# A nanobody against the ribonuclease P protein of Hydrogenibacillus

The starting design was a 124-residue nanobody that the prediction could not place on its target with any confidence. That target was the protein component of ribonuclease P from Hydrogenibacillus.

Target sequence: MAVERLRKSDDFARVIENGRSVADGRLVLYYLRRDDGGPVRIGFSVGKKVGKAVVRNYYKRVLREIARKIADRFPPGVDVVVIARPSIRGSDFWAVDASFRRLAVRARLAEAAALFPPPGGPDG

Starting nanobody: QVQLQESGGGLVQAGGSLRLSCAASGRTDSLEAMGWFRQAPGKEREFVATVLLDLGFTVYADFVKGRFTLSRDNAKNMVYLQMNSLKPEDTAVYYCGAKKSILSPFSTSKADYWGQGTQVTVSS

Structure prediction before any mutation:
């Protein structure tokens, strides 16, 4: 239920080293379950080949916004590292959102019905 | 194909420093990670440090404990390992390795390309 930012370099390294991953052309998601029932923790990184700081900060904000919408559906006690790949450059918000949601489902971090509800569903 | 060439090894007193260099040539635009591994006589090759080239993340083995710093010069396709506070147990052949994909763990996966290695000997 609670979602926190993963910020420490050592935590990113641990998830990347020991976790599992799923990817498409825009994103890589690394994920690793902890042995606690604590909060979901999510970290973001945008590769330098994506662009200069303004562009990289934009995609960090996009990823944070999407995570805010979906990460409360993730299992408790999971660490997730979301990495933007160079081919994210030029993608609009909707393309990134679709990528993130598809990858979360592939990683079994959420069910498809929760992330892709039918039109006119409870959340609209 | 990618070719990797290490340099900078040698003999150094305990407490001293060395800087290893790895030059990558060939089709280096396909690489997503480069890193350093080491192998002492009679032991398996072990992970030291890796950088996700585009992302800039650096992952270090636990035994490094801040003594080694990995850096890079993407314009020159160079990766460096600054090794400080060297100990006799750091004695090994150090190999540069490179991977085309970041989808598998660095520490347990086979690099796609290896250099020939450079000897580091730390005397007491």
């Amino acid at each position: 239920m609670a979602v926190e930012r993963l910020r420490k370099s050592d935590d990113f390294a641990r998830v990347i080293e020991n976790g599992r991953s799923v990817a498409d052309g825009r994103l890589v998601l690394y994920y690793l379950r902890r042995d606690d029932g604590g909060p979901v923790r999510i970290g973001f990184s945008v590769g330098k080949k994506v662009g200069k700081a303004v562009v990289r900060n934009y995609y960090k904000r996009v990823l944070r916004e999407i995570a805010r919408k979906i990460a409360d559906r993730f299992p408790p006690g999971v660490d997730v590292v979301v990495i933007a790949r160079p081919s994210i450059r030029g993608s609009d918000f909707w393309a990134v959102d679709a990528s993130f949601r598809r990858l979360a489902v592939r990683a079994r971090l959420a069910e498809a019905a929760a992330l892709f509800p039918p039109p006119g569903g409870p959340d609209g | 194909q990618v070719q990797l060439q290490e340099s900078g090894g040698g003999l150094v007193q305990a407490g001293g420093s060395l800087r290893l260099s790895c030059a990558a040539s060939g089709r280096t635009d396909s690489l997503e990670a480069m890193g350093w591994f080491r192998q002492a006589p009679g032991k398996e090759r072990e992970f030291v440090a890796t950088v996700l080239l585009d992302l800039g993340f650096t992952v270090y083995a636990d035994f490094v404990k801040g003594r080694f710093t990995l850096s890079r010069d993407n314009a020159k396709n160079m990766v460096y390992l600054q090794m400080n506070s060297l100990k006799p147990e750091d004695t090994a052949v150090y190999y540069c390795g490179a991977k085309k994909s970041i989808l598998s763990p660095f520490s347990t996966s086979k690099a796609d390309y290896w250099g020939q290695g450079t000897q580091v000997t730390v005397s007491s």

All structures and effects here were computed, and none was confirmed by experiment. Numbering runs sequentially along each chain and follows no antibody scheme. Every substitution was made in the binder, and each step was compared with the parent sequence, meaning the best design up to that point.

## CDR2 and CDR3 facing the target's helix and strands

In step 1, the binder was altered by phenylalanine 57 to isoleucine and serine 101 to aspartate, and its predicted grip tightened. Ile57, in CDR2, settled against Ile16 on a target helix, a natural pairing of aliphatic side chains. Asp101, in CDR3, found no lasting partner. With no reliable earlier pose, the credit could not be divided, and both were kept.

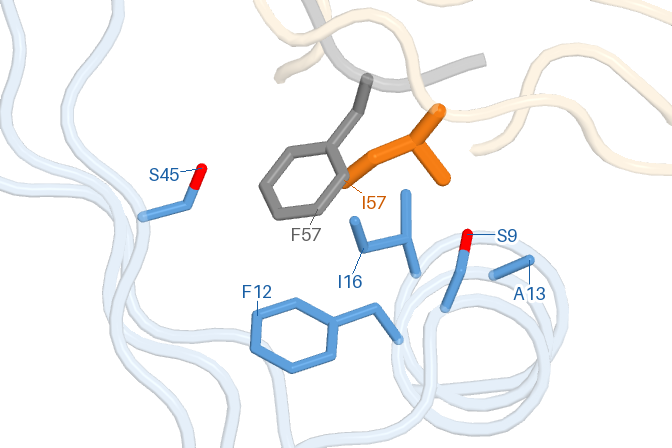
Phenylalanine 57 to isoleucine near target Phe12, Ala13 and Ile16, with the old side chain gray, the new one orange and target residues blue. Dashes in these pictures mark polar contacts in a single prediction; the text follows the consensus of the predictions, so the two can differ.

According to the prediction, step 2's phenylalanine 106 to threonine variant bound better than the parent sequence, and it was carried forward. Phe106 had made no stable contact, and Thr106 only grazed target Glu17. Binder Ile102 now reached target Val28, while binder Leu103 lost a backbone hydrogen bond to target Ser21. Shedding an unused aromatic ring may have let CDR3 settle differently.

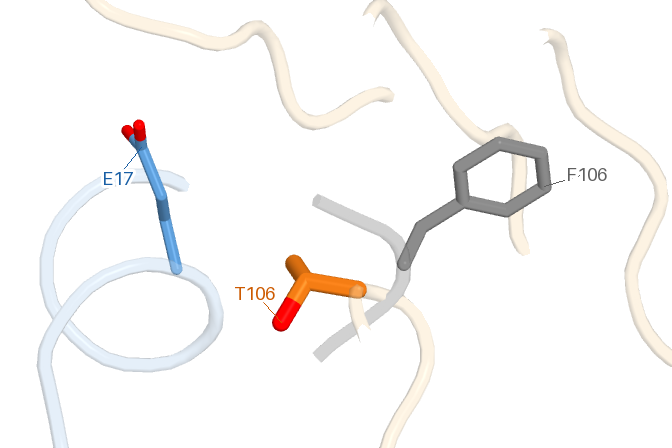
Phenylalanine 106 to threonine beside target Glu17.

In step 3, threonine 28 to isoleucine with leucine 103 to histidine was highly beneficial for predicted binding, and both stayed. Binder position 28, in CDR1, had no steady contact in either form. Leu103 had rested on target Val28, whereas His103 lay along the strand at target Ser21, Val22 and Ala23, hydrogen bonding to Ser21 through both backbone and side chain. Binder Glu32 and Asp101 also formed salt bridges with target Arg85. The contacts pointed to histidine, although this step did not isolate it.

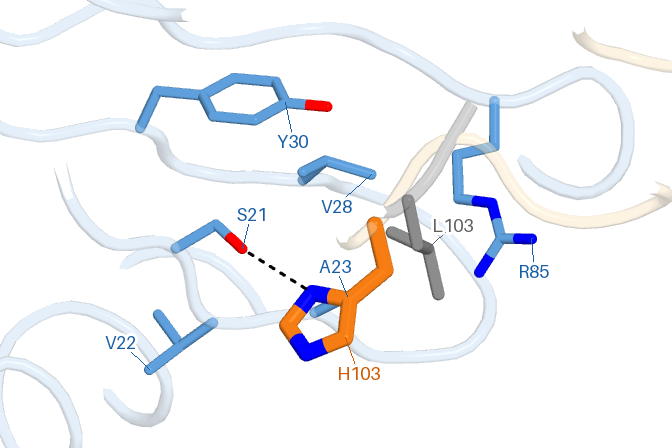
Leucine 103 to histidine among target Ser21, Val22, Ala23, Val28, Tyr30 and Arg85.

Step 4 combined serine 104 to alanine, proline 105 to valine and alanine 111 to tyrosine. Predicted binding moved upward, and all three were retained. Ala104 made backbone hydrogen bonds to target Ser21 and Tyr30, where serine had held nothing steadily. Pro105 had leaned on Tyr30, while Val105 bonded to it through the backbone, plausibly using the amide hydrogen that proline lacks. Position 111 remained unengaged. Binder Tyr60 gained a backbone bond to target Glu17, though the bridge from binder Glu32 to target Arg85 disappeared.

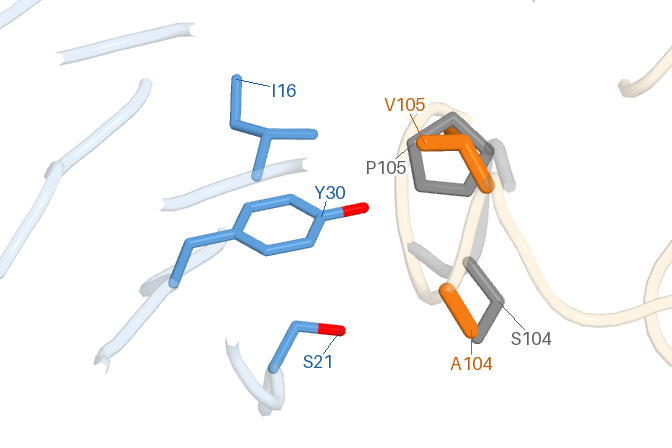
Proline 105 to valine and serine 104 to alanine, with target Ile16, Ser21 and Tyr30.

Step 5 set leucine 55 to asparagine plus histidine 103 to glutamate against the parent sequence, and the predicted advantage lay heavily with the parent. Asn55 traded leucine's hydrophobic contact with target Ile83 for a hydrogen bond to target Ser45. Glu103 merely brushed the strand and lost the side-chain bond to Ser21. Binder Asp62 also came close to the similarly charged target Glu17. Either substitution could have been responsible.

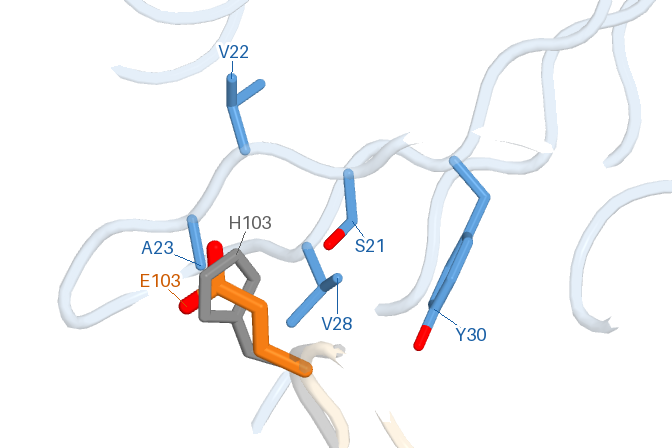
Histidine 103 to glutamate beside target Ser21, Val22, Ala23, Val28 and Tyr30.

In step 6, the binder received isoleucine 57 to tyrosine and threonine 106 to glycine, which greatly loosened its modelled grip. Ile57 had covered target Phe12, Ala13 and Ile16. Tyr57 gave up Ala13 and reached over to hydrogen bond with target Ser45, while Gly106 lost threonine's light contacts. The salt bridge from binder Lys65 to target Glu17 also broke. The ring may have been too bulky, or glycine may have left CDR3 too flexible.

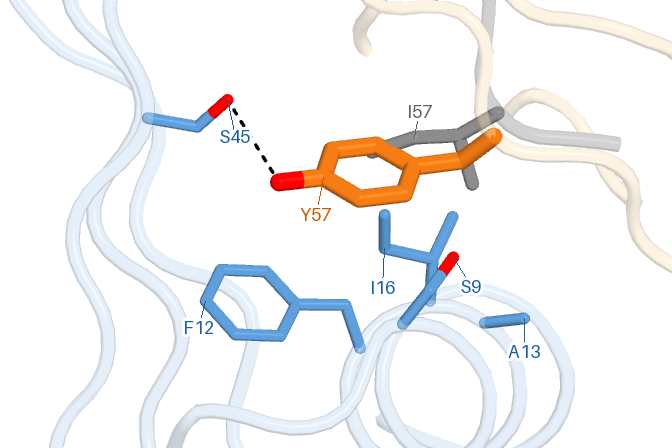
Isoleucine 57 to tyrosine near target Phe12, Ala13, Ile16 and Ser45.

## CDR1, CDR2 and the region around target Lys49

Step 7's variant carried leucine 31 to phenylalanine, aspartate 54 to asparagine and isoleucine 57 to valine, and was predicted to bind far worse than the parent sequence. Asp54 had nestled against target Gly47, Lys48 and Lys49, hydrogen bonding to the backbone of both lysines. Asn54 only skimmed Lys49, as did Phe31, which lost leucine's backbone bond to it. The shorter Val57 kept only target Ala13. With three sites disturbed, none could be singled out.

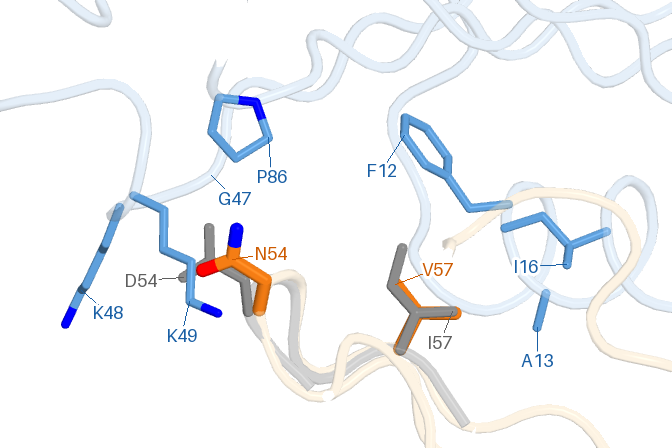
Aspartate 54 to asparagine and isoleucine 57 to valine, with target Phe12, Ala13, Ile16 and Gly47 to Lys49.

In step 8, aspartate 29 to serine with histidine 103 to asparagine was inconsequential for predicted binding, so the parent sequence stood. Ser29 preserved the backbone bond to target Lys49. Asn103 covered less of the strand than histidine but still hydrogen bonded to target Ser21, suggesting that this bond mattered more than the ring's extra coverage.

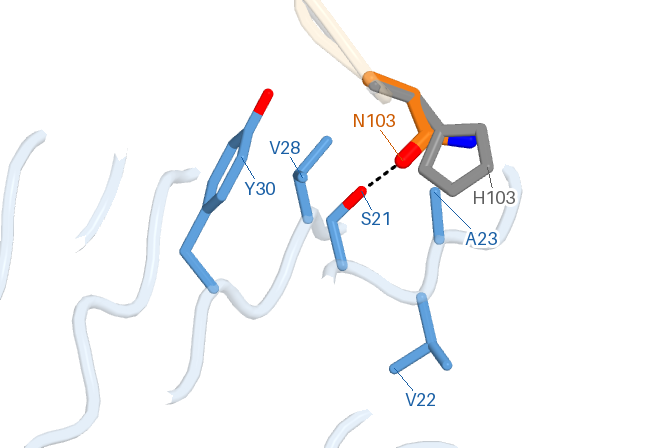
Histidine 103 to asparagine beside target Ser21, Val22, Ala23, Val28 and Tyr30.

## CDR3 around target Val28 and Tyr30

Step 9 tested valine 105 to isoleucine alone, and predicted binding went sharply downward. Ile105 kept the backbone bond to target Tyr30 and even added contact with target Ile16. However, binder Asp62 replaced Tyr60 as the backbone partner of target Glu17, bringing two negative charges together. The extra methylene probably nudged the binder out of its preferred seating.

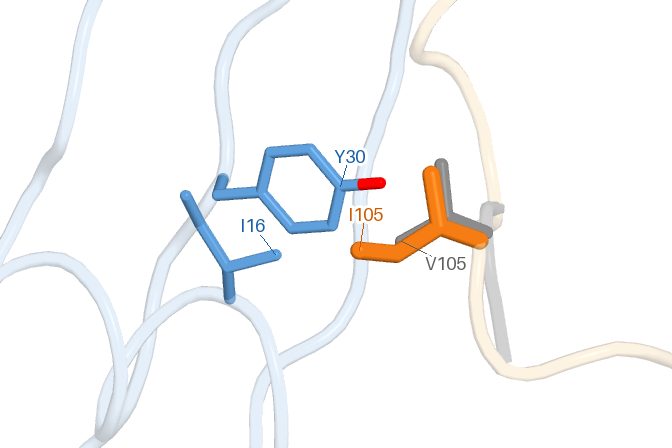
Valine 105 to isoleucine with target Ile16 and Tyr30.

Step 10, serine 107 to lysine versus the parent sequence, was a predicted tie and was not adopted. Neither residue held on to the target, so the added charge apparently had nothing to act on.

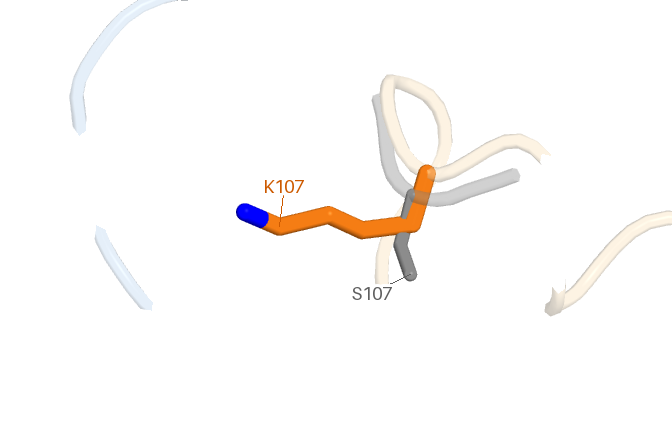
Serine 107 to lysine, with no target residue near enough to draw.

Step 11 returned histidine 103 to leucine, and the binder's computed grip became much looser. Leucine fell back onto target Val28, abandoning Ser21, Val22 and Ala23. Binder Tyr60 and Lys65 also lost their links to target Glu17. This substitution isolated the value of histidine over leucine, most likely because a purely hydrocarbon side chain cannot hydrogen bond to Ser21.

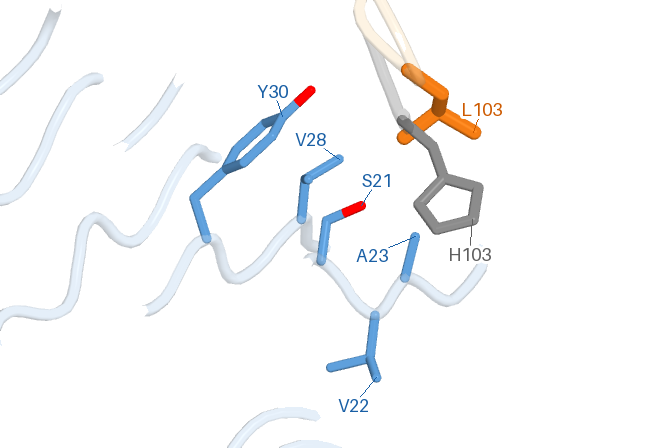
Histidine 103 to leucine beside target Ser21, Val22, Ala23, Val28 and Tyr30.

The prediction had step 12's isoleucine 102 to valine variant binding better than the parent sequence, which it replaced. Valine kept the contacts with target Val28 and Ile83 and the backbone bond to target Tyr30. Binder His103 now reached Val28 too, although binder Lys65 lost its bridge to target Glu17. The smaller side chain perhaps let the loop sit closer.

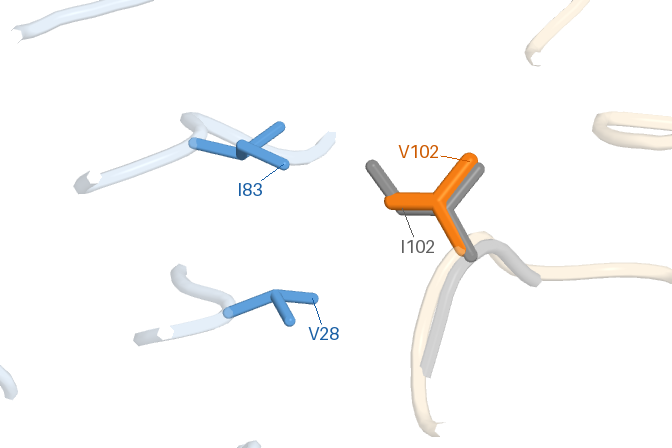
Isoleucine 102 to valine against target Val28 and Ile83.

## CDR2 and the edges of the interface

In step 13, leucine 52 to valine with valine 59 to isoleucine was very harmful to predicted binding. Val52 lost leucine's faint contacts with target Ile16 and Ile83. Ile59 touched target Ala13, Ile16 and Glu17 just as valine had, but binder Tyr60 lost its bond to Glu17 and binder Asp62 again approached that acid. A gap at 52 or crowding at 59 could each have shifted the fit.

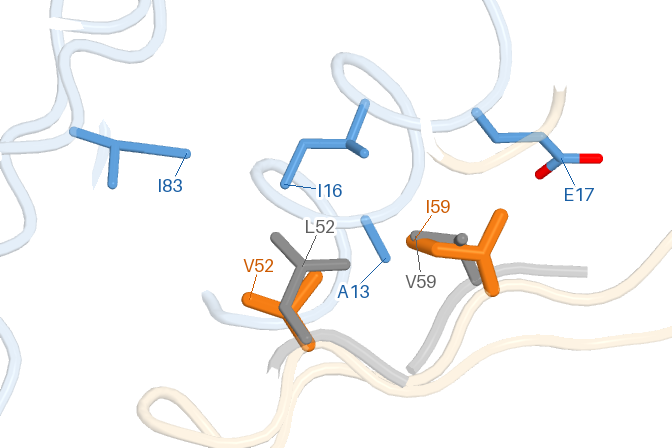
Valine 59 to isoleucine and leucine 52 to valine, with target Ala13, Ile16, Glu17 and Ile83.

Step 14 paired aspartate 54 to histidine with leucine 55 to alanine, and the predicted direction was steeply downward. His54 touched target Lys49 but lost aspartate's bonds to the target backbone, and Ala55 no longer reached target Ile83. Binder Leu31 and Glu32 also let go of Lys49. A small carboxylate probably suited those backbone amides and nearby lysines, though the lost leucine may have contributed too.

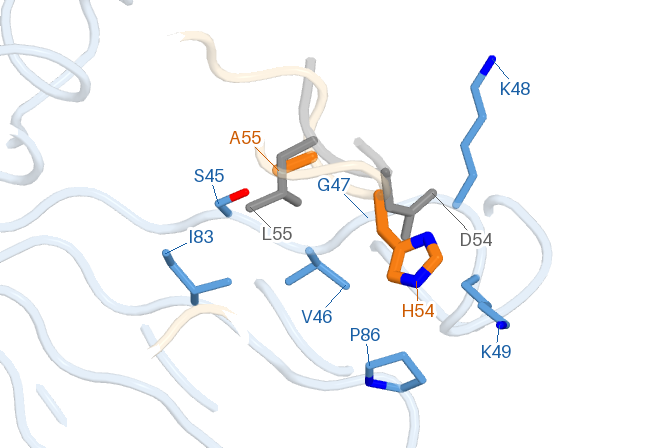
Aspartate 54 to histidine and leucine 55 to alanine, with target Ser45 to Lys49, Ile83 and Pro86.

In step 15, threonine 58 to lysine plus threonine 106 to leucine drew level with the parent sequence in the prediction, and neither was kept. Lys58 grazed target Ala13 and Glu17 as threonine had. Leu106 pressed more fully against Glu17, and binder Lys65 regained its bridge there, with no evident net benefit.

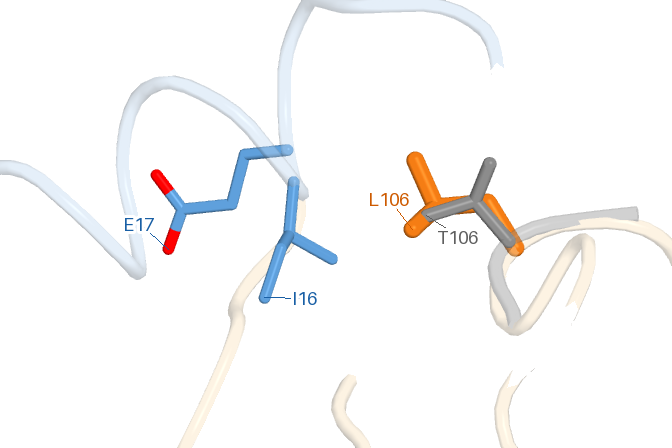
Threonine 106 to leucine near target Ile16 and Glu17.

Step 16 altered the binder by aspartate 29 to serine alone, leaving its predicted grip as it was and the parent sequence in place. Both residues bonded to target Lys49 through their backbone, which presumably made the side chain dispensable.

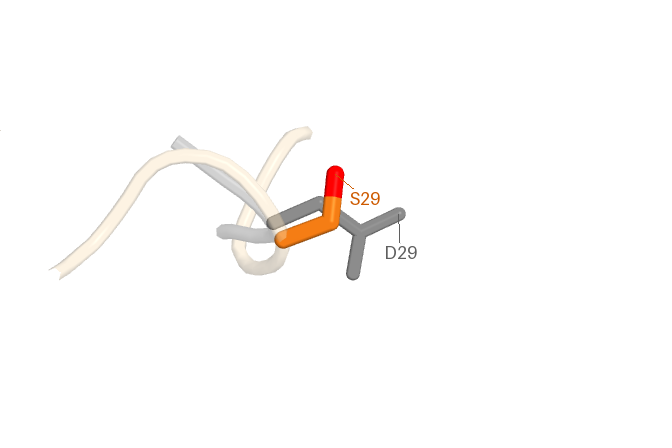
Aspartate 29 to serine, with no target residue close enough to be shown.

## The whole interface

The best design emerged from step 12 and carried the substitutions of steps 1 to 4 as well. It had a confident modelled interface and was predicted to bind far better than the start.

Final nanobody: QVQLQESGGGLVQAGGSLRLSCAASGRIDSLEAMGWFRQAPGKEREFVATVLLDLGITVYADFVKGRFTLSRDNAKNMVYLQMNSLKPEDTAVYYCGAKKDVHAVTSTSKYDYWGQGTQVTVSS

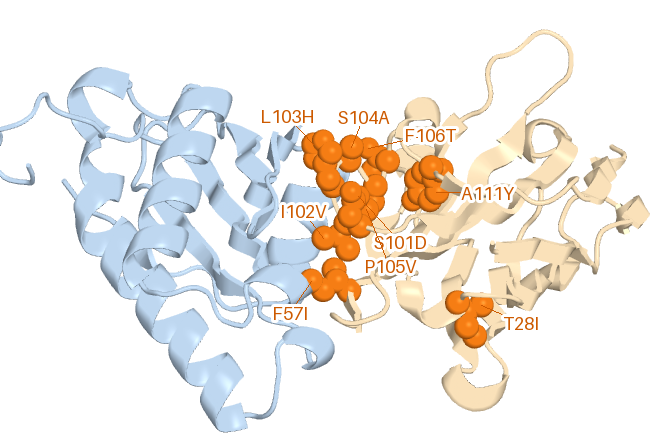
The final complex, with the target pale blue, the binder pale orange and side chains differing from the start as orange spheres.

Against the target's strands, the predictions favored a compact CDR3 whose backbone bonded to Ser21 and Tyr30. Valine beat isoleucine at both binder positions 102 and 105, with alanine at 104. Position 103 needed a neutral polar side chain able to bond to target Ser21, either histidine or asparagine. Leucine there was costly, and glutamate appeared only in a much poorer variant.

On the target helix spanning Phe12 to Glu17, the favored arrangement used binder Ile57 and Val59 with a backbone bond from Tyr60, while binder Leu55 covered target Ile83. Around target Lys48 and Lys49, it used binder Asp54, a Glu32 salt bridge and backbone bonds from positions 29 and 31. The CDR2 preferences were less certain, since those residues were only changed in combinations.

The predictions argued against resizing well-fitted aliphatic residues merely to add contact, disturbing the grip on the Lys49 region, and poses that brought binder Asp62 near target Glu17. Binder positions 29, 58 and 107 tolerated the substitutions tried but offered no predicted gain.